The binder covered a largely helical patch of its target, a STAS domain-containing protein from Mycobacteriaceae. Alanines and larger hydrophobic side chains made up much of this surface, alongside polar residues, arginines and short stretches of loop.

Target sequence: MFRPAPEALDRREHHHRAQFSASHRTSNAVVTVEGEVDATNSRAMATYVESQLFGVSHLVLDLRLVDFFGTAGFAALHNINVICSRSGVTWQLRCGRQVRRLLAICNPDGVLPLEKPQSVLDDLQAGDCALA

Starting sequence of the 94-residue minibinder: SGERLSERDLLDLLRSIMEAFATNPEIADDRRVWQAADRLLFIMMSMPPGEEPDADYIAEQLTDGLAPYMEGVTIPAGNLEISAENGRVVIRRR

Computed backbone of the complex, before any changes:
Amino acid sequence: MFRPAPEALDRREHHHRAQFSASHRTSNAVVTVEGEVDATNSRAMATYVESQLFGVSHLVLDLRLVDFFGTAGFAALHNINVICSRSGVTWQLRCGRQVRRLLAICNPDGVLPLEKPQSVLDDLQAGDCALA
Amino acid sequence: SGERLSERDLLDLLRSIMEAFATNPEIADDRRVWQAADRLLFIMMSMPPGEEPDADYIAEQLTDGLAPYMEGVTIPAGNLEISAENGRVVIRRR
Repeated sequence: MFRPAPEALDRREHHHRAQFSASHRTSNAVVTVEGEVDATNSRAMATYVESQLFGVSHLVLDLRLVDFFGTAGFAALHNINVICSRSGVTWQLRCGRQVRRLLAICNPDGVLPLEKPQSVLDDLQAGDCALA
Repeated sequence: SGERLSERDLLDLLRSIMEAFATNPEIADDRRVWQAADRLLFIMMSMPPGEEPDADYIAEQLTDGLAPYMEGVTIPAGNLEISAENGRVVIRRR
């Protein structure tokens, strides 16, 4: 029977911060998230993304600099999907290894729009979003 | 002796919890809900290949965060159901 120690599970909780930034070019936006996304800031991430969608037709949410991404972060991605759908904005996720591992577990049906692998960039970067 | 949960069972639980609670603002802001979901995710990511955790153990890990929101509610999760009895989460196979 597999039973990890309760203290190990509880000690995974950290007080961490994330930074959000955006760059806009014509009707394209890239929102970049750095740091750690958990329940303390995941709604703020979704709210920040929403604030960047005026005049936008396509969004890239770049999570490659995220060091920790919990289930609240994953839930916020579904909120962002709803926001983009209602706003008529197409969007893609650009993932690093940590977010990609979570999505492999939590997004097997591909509901979230993962950025397709780029052969050259994949060879140069540590992480990528791919469906197994 | 208790019910064992496969990797697919654990995935179904995690997805159902996130889907049921993420879109409810009252619940989505409660850190304890996400701490419970993160405990489940941690178990899934750290479980040795071929091992299947006991359903009662998983239910215990979910109780603290989820039980307050499960009063009178049953959530389907694949071939499982999530409910609460006497302030504790209960997982049963459908």

Every structure and outcome here was computed, so "better" and "worse" reflect predictions about the interface, with no affinity measured.

In the starting model, the binder's first helix laid L11 and L14 against target I105, and M18 against target T71, F74 and C106. Binder D29, in a loop, formed a salt bridge with target R43. From the second helix, W34, A37, D38 and L41 gathered around target T71, while R31 reached target A39 and M45 reached target R101. Each candidate carried one or more swaps and was compared with the parent, the best design so far.

A37E was predicted to bind far worse. The binder's alanine, in the second helix, had rested against target T71, and with glutamate there the complex could no longer be modelled reliably. A space suited to a methyl group probably could not take a longer side chain whose charge needs water or a polar partner.

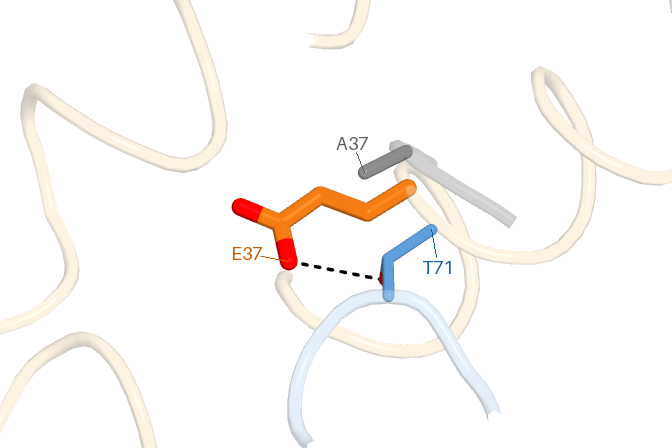
Binder swap A37E beside target T71, with the old side chain in gray, the new one in orange and the target in blue. Here and below, any dashes link polar atoms that lie close in one sampled model; the text follows the consensus of the predictions, so the two can differ.

W34F left predicted binding about the same, so the parent stayed. Like tryptophan, phenylalanine in this second-helix position lay against target T71, A72 and A75. It also reached target A39 and made a backbone hydrogen bond to T71. The smaller aromatic ring apparently covered this surface well enough.

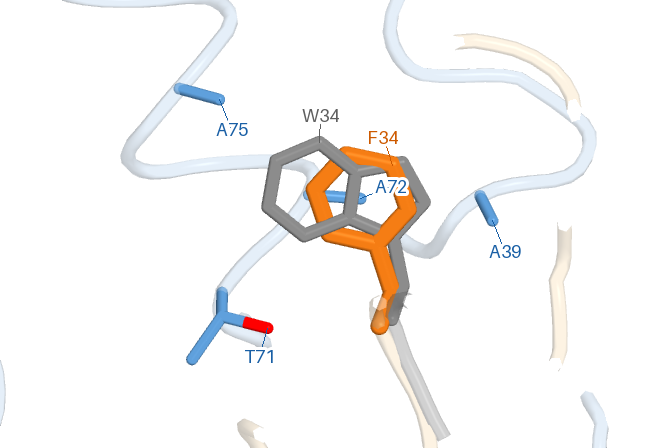
Binder swap W34F with target A39, T71, A72 and A75.

The candidate L11W + M47Y was predicted to bind worse. Binder L11 had touched target I105, while M47, in a loop, had no regular partner. The new binder could not be placed with confidence. A bulky tryptophan may have crowded the surface near I105, but the two swaps were not tested separately.

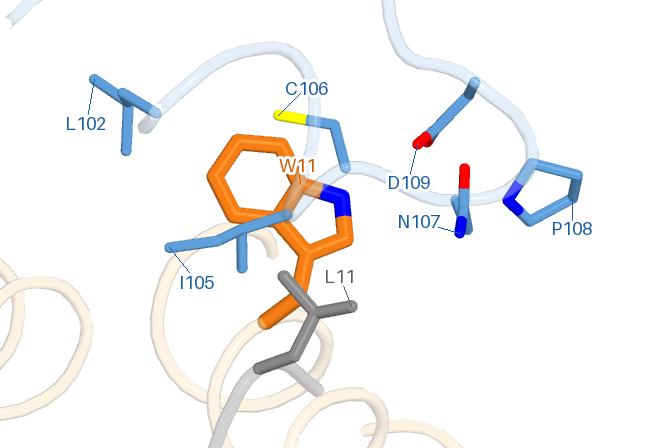
Binder swap L11W with target L102 and I105 through D109.

With F42Y, predicted binding was essentially unchanged. Neither ring made a lasting contact with the target from this second-helix position, so the added hydroxyl presumably had little to gain or disturb. The starting design remained the parent.

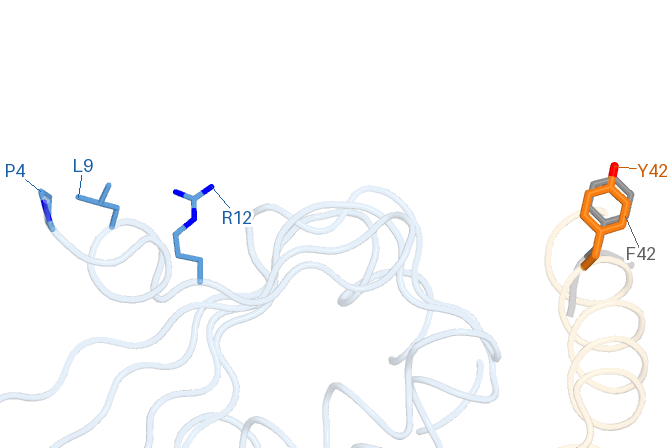
Binder swap F42Y with target P4, L9 and R12.

L11I + A22H, both in the first helix, was also predicted to bind about as well as the parent. Isoleucine only grazed target I105, where leucine had sat snugly. Histidine leaned on target H78, whereas alanine had just brushed target A75. A small loss may have offset a small gain, or neither swap may have mattered much. Neither was kept.

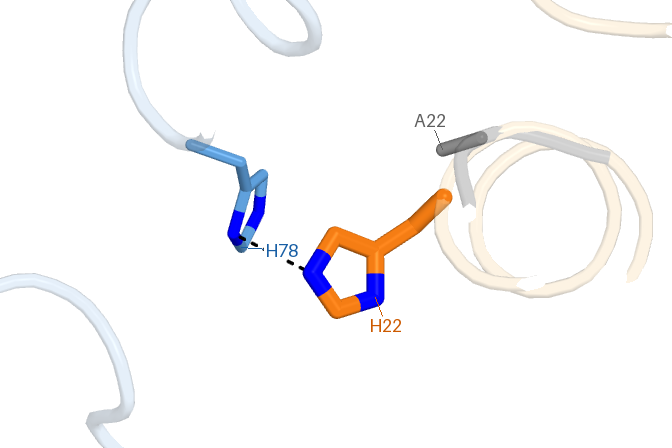
Binder swap A22H near target H78, with the old binder superimposed on the new pose.

L41Y was predicted to bind better, and this candidate became the parent. Leucine in the second helix had contacted target T71 and L102. Tyrosine kept L102 and, in this model, traded T71 for target I105. Its longer, flatter side chain plausibly spanned the hydrophobic surface of L102 and I105, which lie about a helical turn apart, more fully than leucine could.

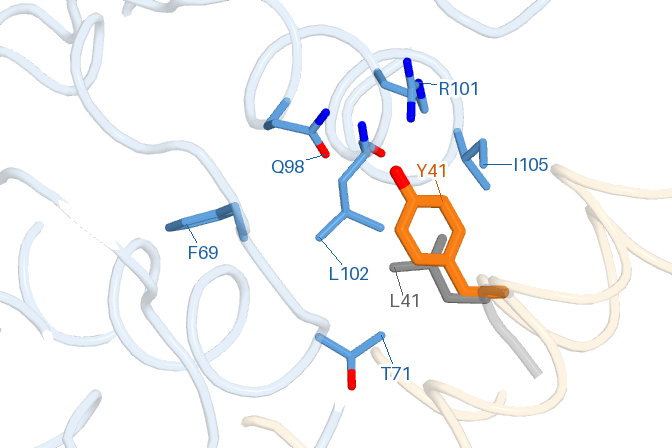
Binder swap L41Y with target F69, T71, Q98, R101, L102 and I105.

Predicted binding was worse with R15H. From the first helix, arginine had donated a hydrogen bond to the backbone of target I105 and lain against target P108. Histidine kept only the P108 contact, probably because it was too short to reach the backbone. The binder also shifted, gaining a contact with target T40 and losing those with target L9 and R12, so the missing bond may be only part of the cause.

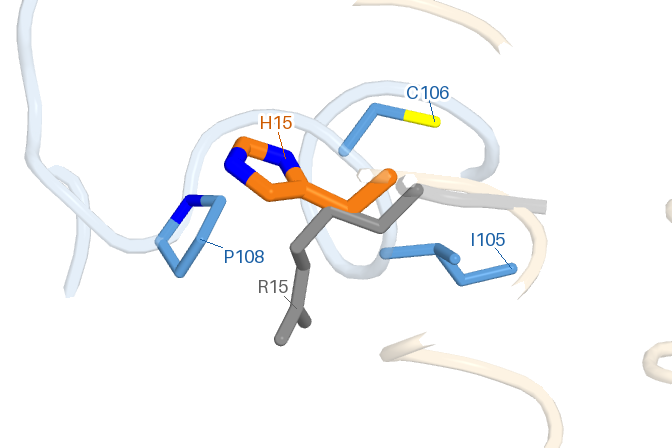
Binder swap R15H with target I105, C106 and P108.

Y57D made no real difference to predicted binding. In the binder's third helix, tyrosine had covered target R3 and P4 and hydrogen-bonded to the P4 backbone. Aspartate found no stable partner, and the binder moved, parting from target L9 and R12. Losing all this at no evident cost suggested that the target's N-terminal stretch contributed little.

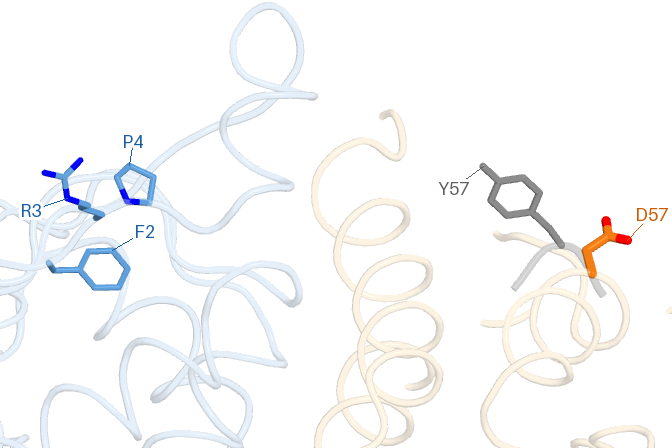
Binder swap Y57D with target F2, R3 and P4.

Y57E likewise came out level with the parent in predicted binding. The longer acid did not replace the tyrosine's contacts either. The binder again slid away from target L9 and R12, this time bringing its A22 against target F74. Both acids thus hinted that a contact can appear in a model and still be dispensable. The parent retained Y57.

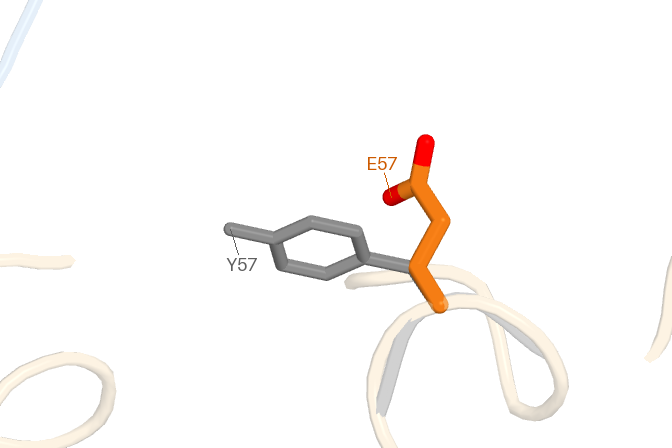
Binder swap Y57E, with the old binder superimposed on the new pose and no target residue near enough to draw.

M44L + P48E gave a candidate predicted to bind better, and both swaps were carried forward. Binder M44, in the second helix, had pressed on target I105, whereas leucine merely skimmed target L131. In the following loop, P48 had met target F2, but glutamate had no consistent contact. As the binder resettled, its A22 gained target F74 and its R31 gained target T40, while contacts with target C106 (from binder L14), L9 and R12 were lost. Since neither new side chain gripped the target, the benefit may have come from the altered seating. It could not be assigned to either swap alone.

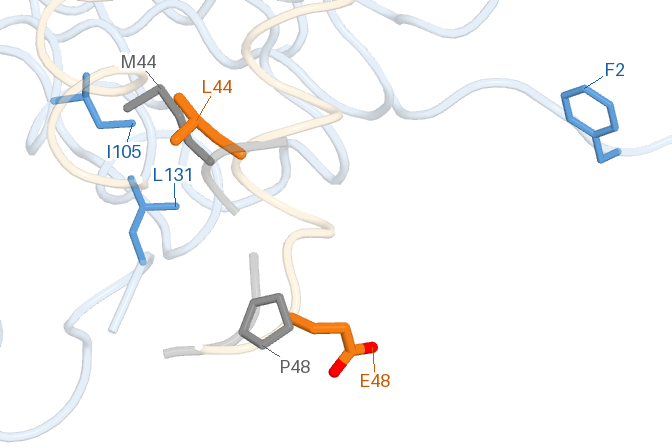
Binder swaps M44L + P48E with target F2, I105 and L131.

D38S made predicted binding far worse. The binder's aspartate, in the second helix, had hydrogen-bonded to both the backbone and the side chain of target T71. With serine, no dependable arrangement of the complex emerged. A carboxylate can accept bonds from a backbone amide and a hydroxyl at once, which the shorter, neutral serine probably could not manage here.

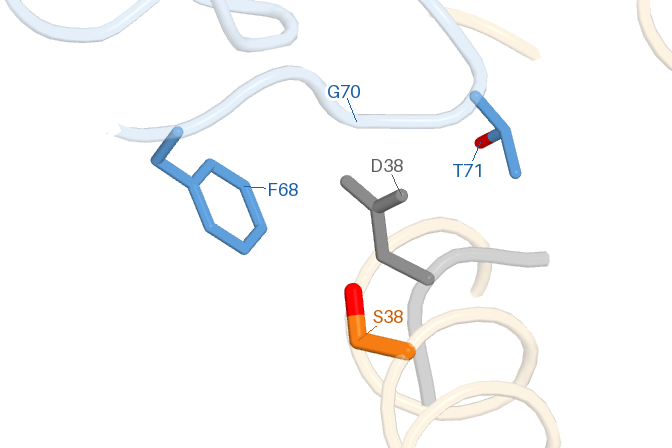
Binder swap D38S with target F68, G70 and T71.

V73K was neutral for predicted binding and was not kept. This binder loop position had no sustained contact with the target as either valine or lysine, so the new charge probably faced solvent. Elsewhere, binder R31 let go of target T40 without apparent penalty.

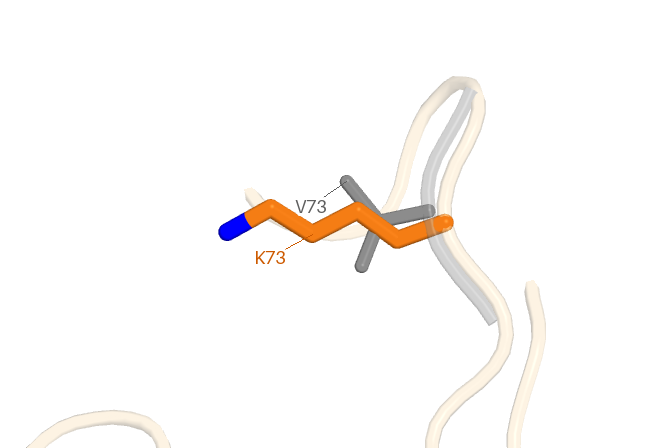
Binder swap V73K, with no target residue near enough to draw.

For D38K, the prediction was far worse binding. Lysine replaced the binder's hydrogen-bond acceptor at target T71 with a long, positive side chain that can only donate, and the binder's placement became uncertain. Together with the serine result, this suggested that polarity alone was not enough at this position.

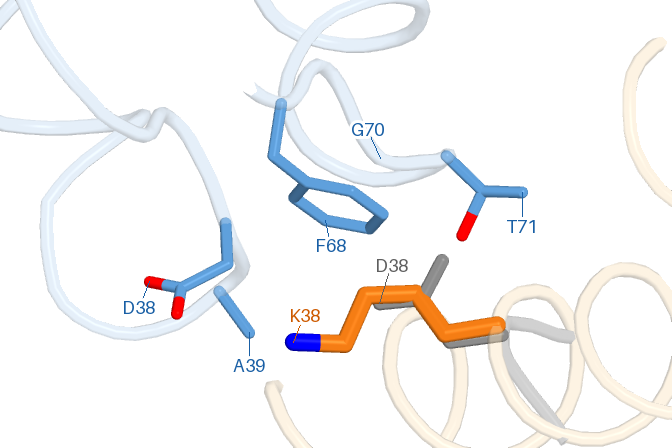
Binder swap D38K, superimposed on the earlier design's pose, with the target's own D38, A39, F68, G70 and T71.

Y41F + M45Q, both in the second helix, was predicted to bind far worse. Phenylalanine kept the tyrosine's contacts with target L102 and I105 and also touched T71. Glutamine hardly reached target R101, against which methionine had lain. Farther away, binder A22 lost target F74 and binder T23 lost target H78. Methionine can nestle along an arginine's hydrocarbon stem, so a polar replacement was a plausible cause, but the missing tyrosine hydroxyl could also have mattered.

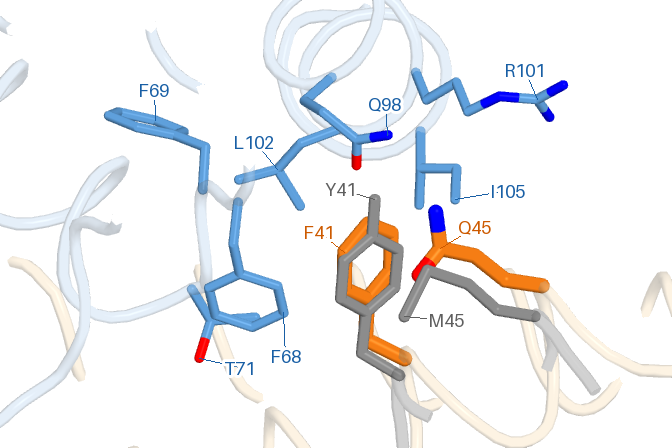
Binder swaps Y41F + M45Q with target residues including T71, Q98, R101, L102 and I105.

The D29F candidate was predicted to bind better and took over as the parent. By this stage the binder's loop aspartate simply rested against target R43, without the salt bridge of the starting model. Phenylalanine kept R43 and added target S42, A75, A76 and N79. The ring probably filled a hollow between target helices, burying alanine methyls and the carbon portions of polar side chains. The first helix gained contacts too: binder R15 with target I105, M18 with target L102, and A22 with target H78.

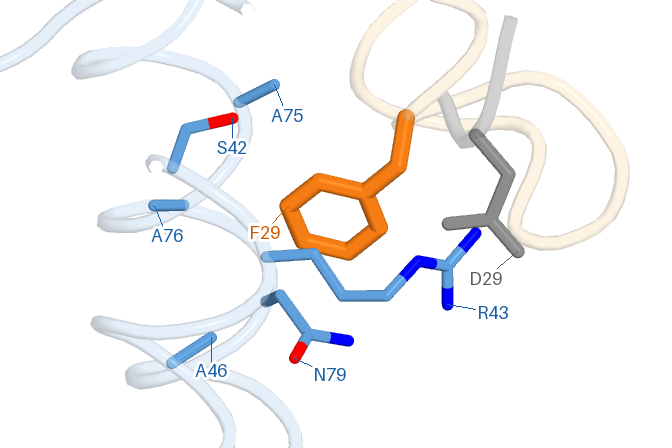
Binder swap D29F with target S42, R43, A46, A75, A76 and N79.

Predicted binding held steady with M18V + E19M, and this first-helix pair was not adopted. Valine preserved methionine's contacts with target T71, F74 and C106 but fell short of L102. The new M19 settled on target F74, which glutamate had only brushed. Binder A22, F29 and Y41 lost target H78, A75 and T71, respectively, so the extra hydrophobic cover at F74 may have balanced losses elsewhere.

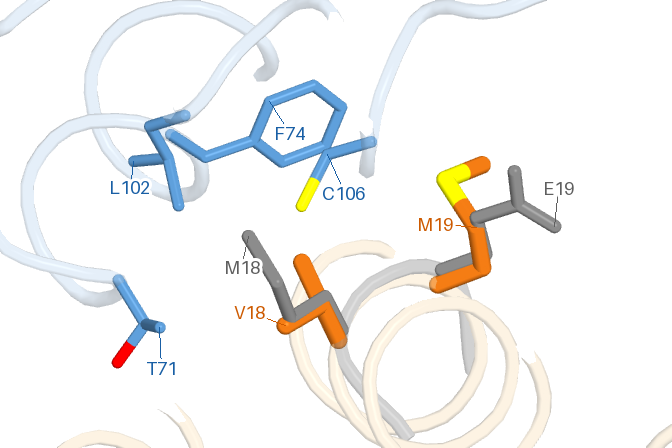
Binder swaps M18V + E19M with target T71, F74, L102 and C106.

A22L led to far worse predicted binding. Leucine in the first helix touched the same target residues as alanine had: F74, A75 and H78. Around it, binder L14, M18 and T23 lost target I105, L102 and H78, respectively, although binder R15 gained a hydrogen bond to the I105 backbone. The branched side chain may have propped the helix away from the surface. Size alone was an incomplete explanation, because histidine had been tolerated here, albeit alongside L11I and in an earlier parent.

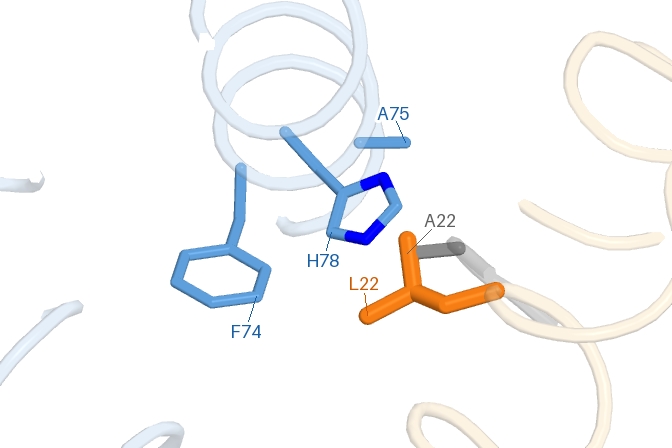
Binder swap A22L with target F74, A75 and H78.

D38L was predicted to bind far worse than the parent. Leucine is branched much like aspartate, but its side chain cannot form hydrogen bonds. The bonds to target T71 gave way to glancing contact with target F68, G70 and T71, and binder R15 lost target I105. Small polar, positive and hydrophobic replacements had all fared badly, which pointed to a need for the carboxylate itself.

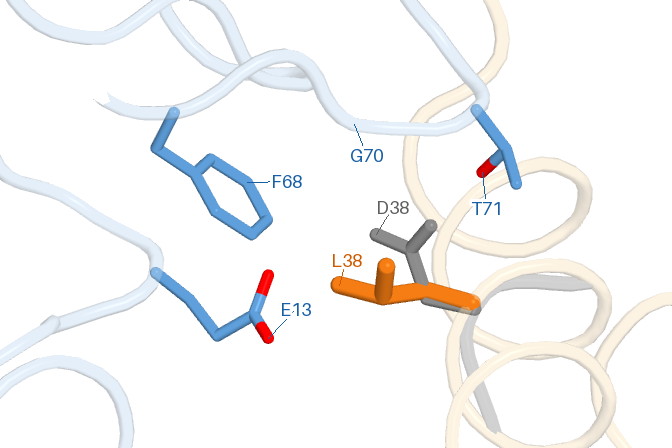
Binder swap D38L with target E13, F68, G70 and T71, the old binder superimposed on the new pose.

The best design overall was the D29F candidate, which carried D29F + L41Y + M44L + P48E. It was predicted to bind far better than the start, and its interface was modelled with confidence.

Final sequence: SGERLSERDLLDLLRSIMEAFATNPEIAFDRRVWQAADRLYFILMSMEPGEEPDADYIAEQLTDGLAPYMEGVTIPAGNLEISAENGRVVIRRR

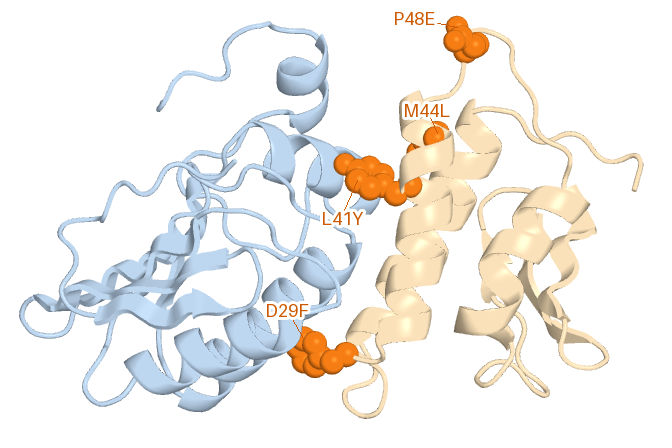
The whole final complex, with the target in pale blue, the binder in pale orange and side chains that differ from the start as orange spheres.

The predictions favored a binder anchored on target T71, with aspartate at binder position 38 accepting hydrogen bonds, a small alanine at 37, and an aromatic ring at 34, where tryptophan and phenylalanine both served. Around that anchor they favored phenylalanine at binder 29, between target R43 and the helix bearing A75 and N79, and tyrosine at binder 41, over target L102 and I105. Methionine at binder 45, against target R101, looked worth keeping, although it was never changed alone, and binder L44 and E48 were supported only as a pair. On the first helix, the favored design had hydrophobic side chains at 11, 14 and 18, arginine at 15 and alanine at 22, together covering target F74, H78, I105 and C106.

Binder positions 42, 57 and 73 tolerated the swaps tried, and contacts with the target's N-terminal stretch appeared dispensable. The predictions argued most strongly against replacing binder D38, placing glutamate at 37 or leucine at 22, and combining Y41F + M45Q, and less severely against R15H and L11W + M47Y.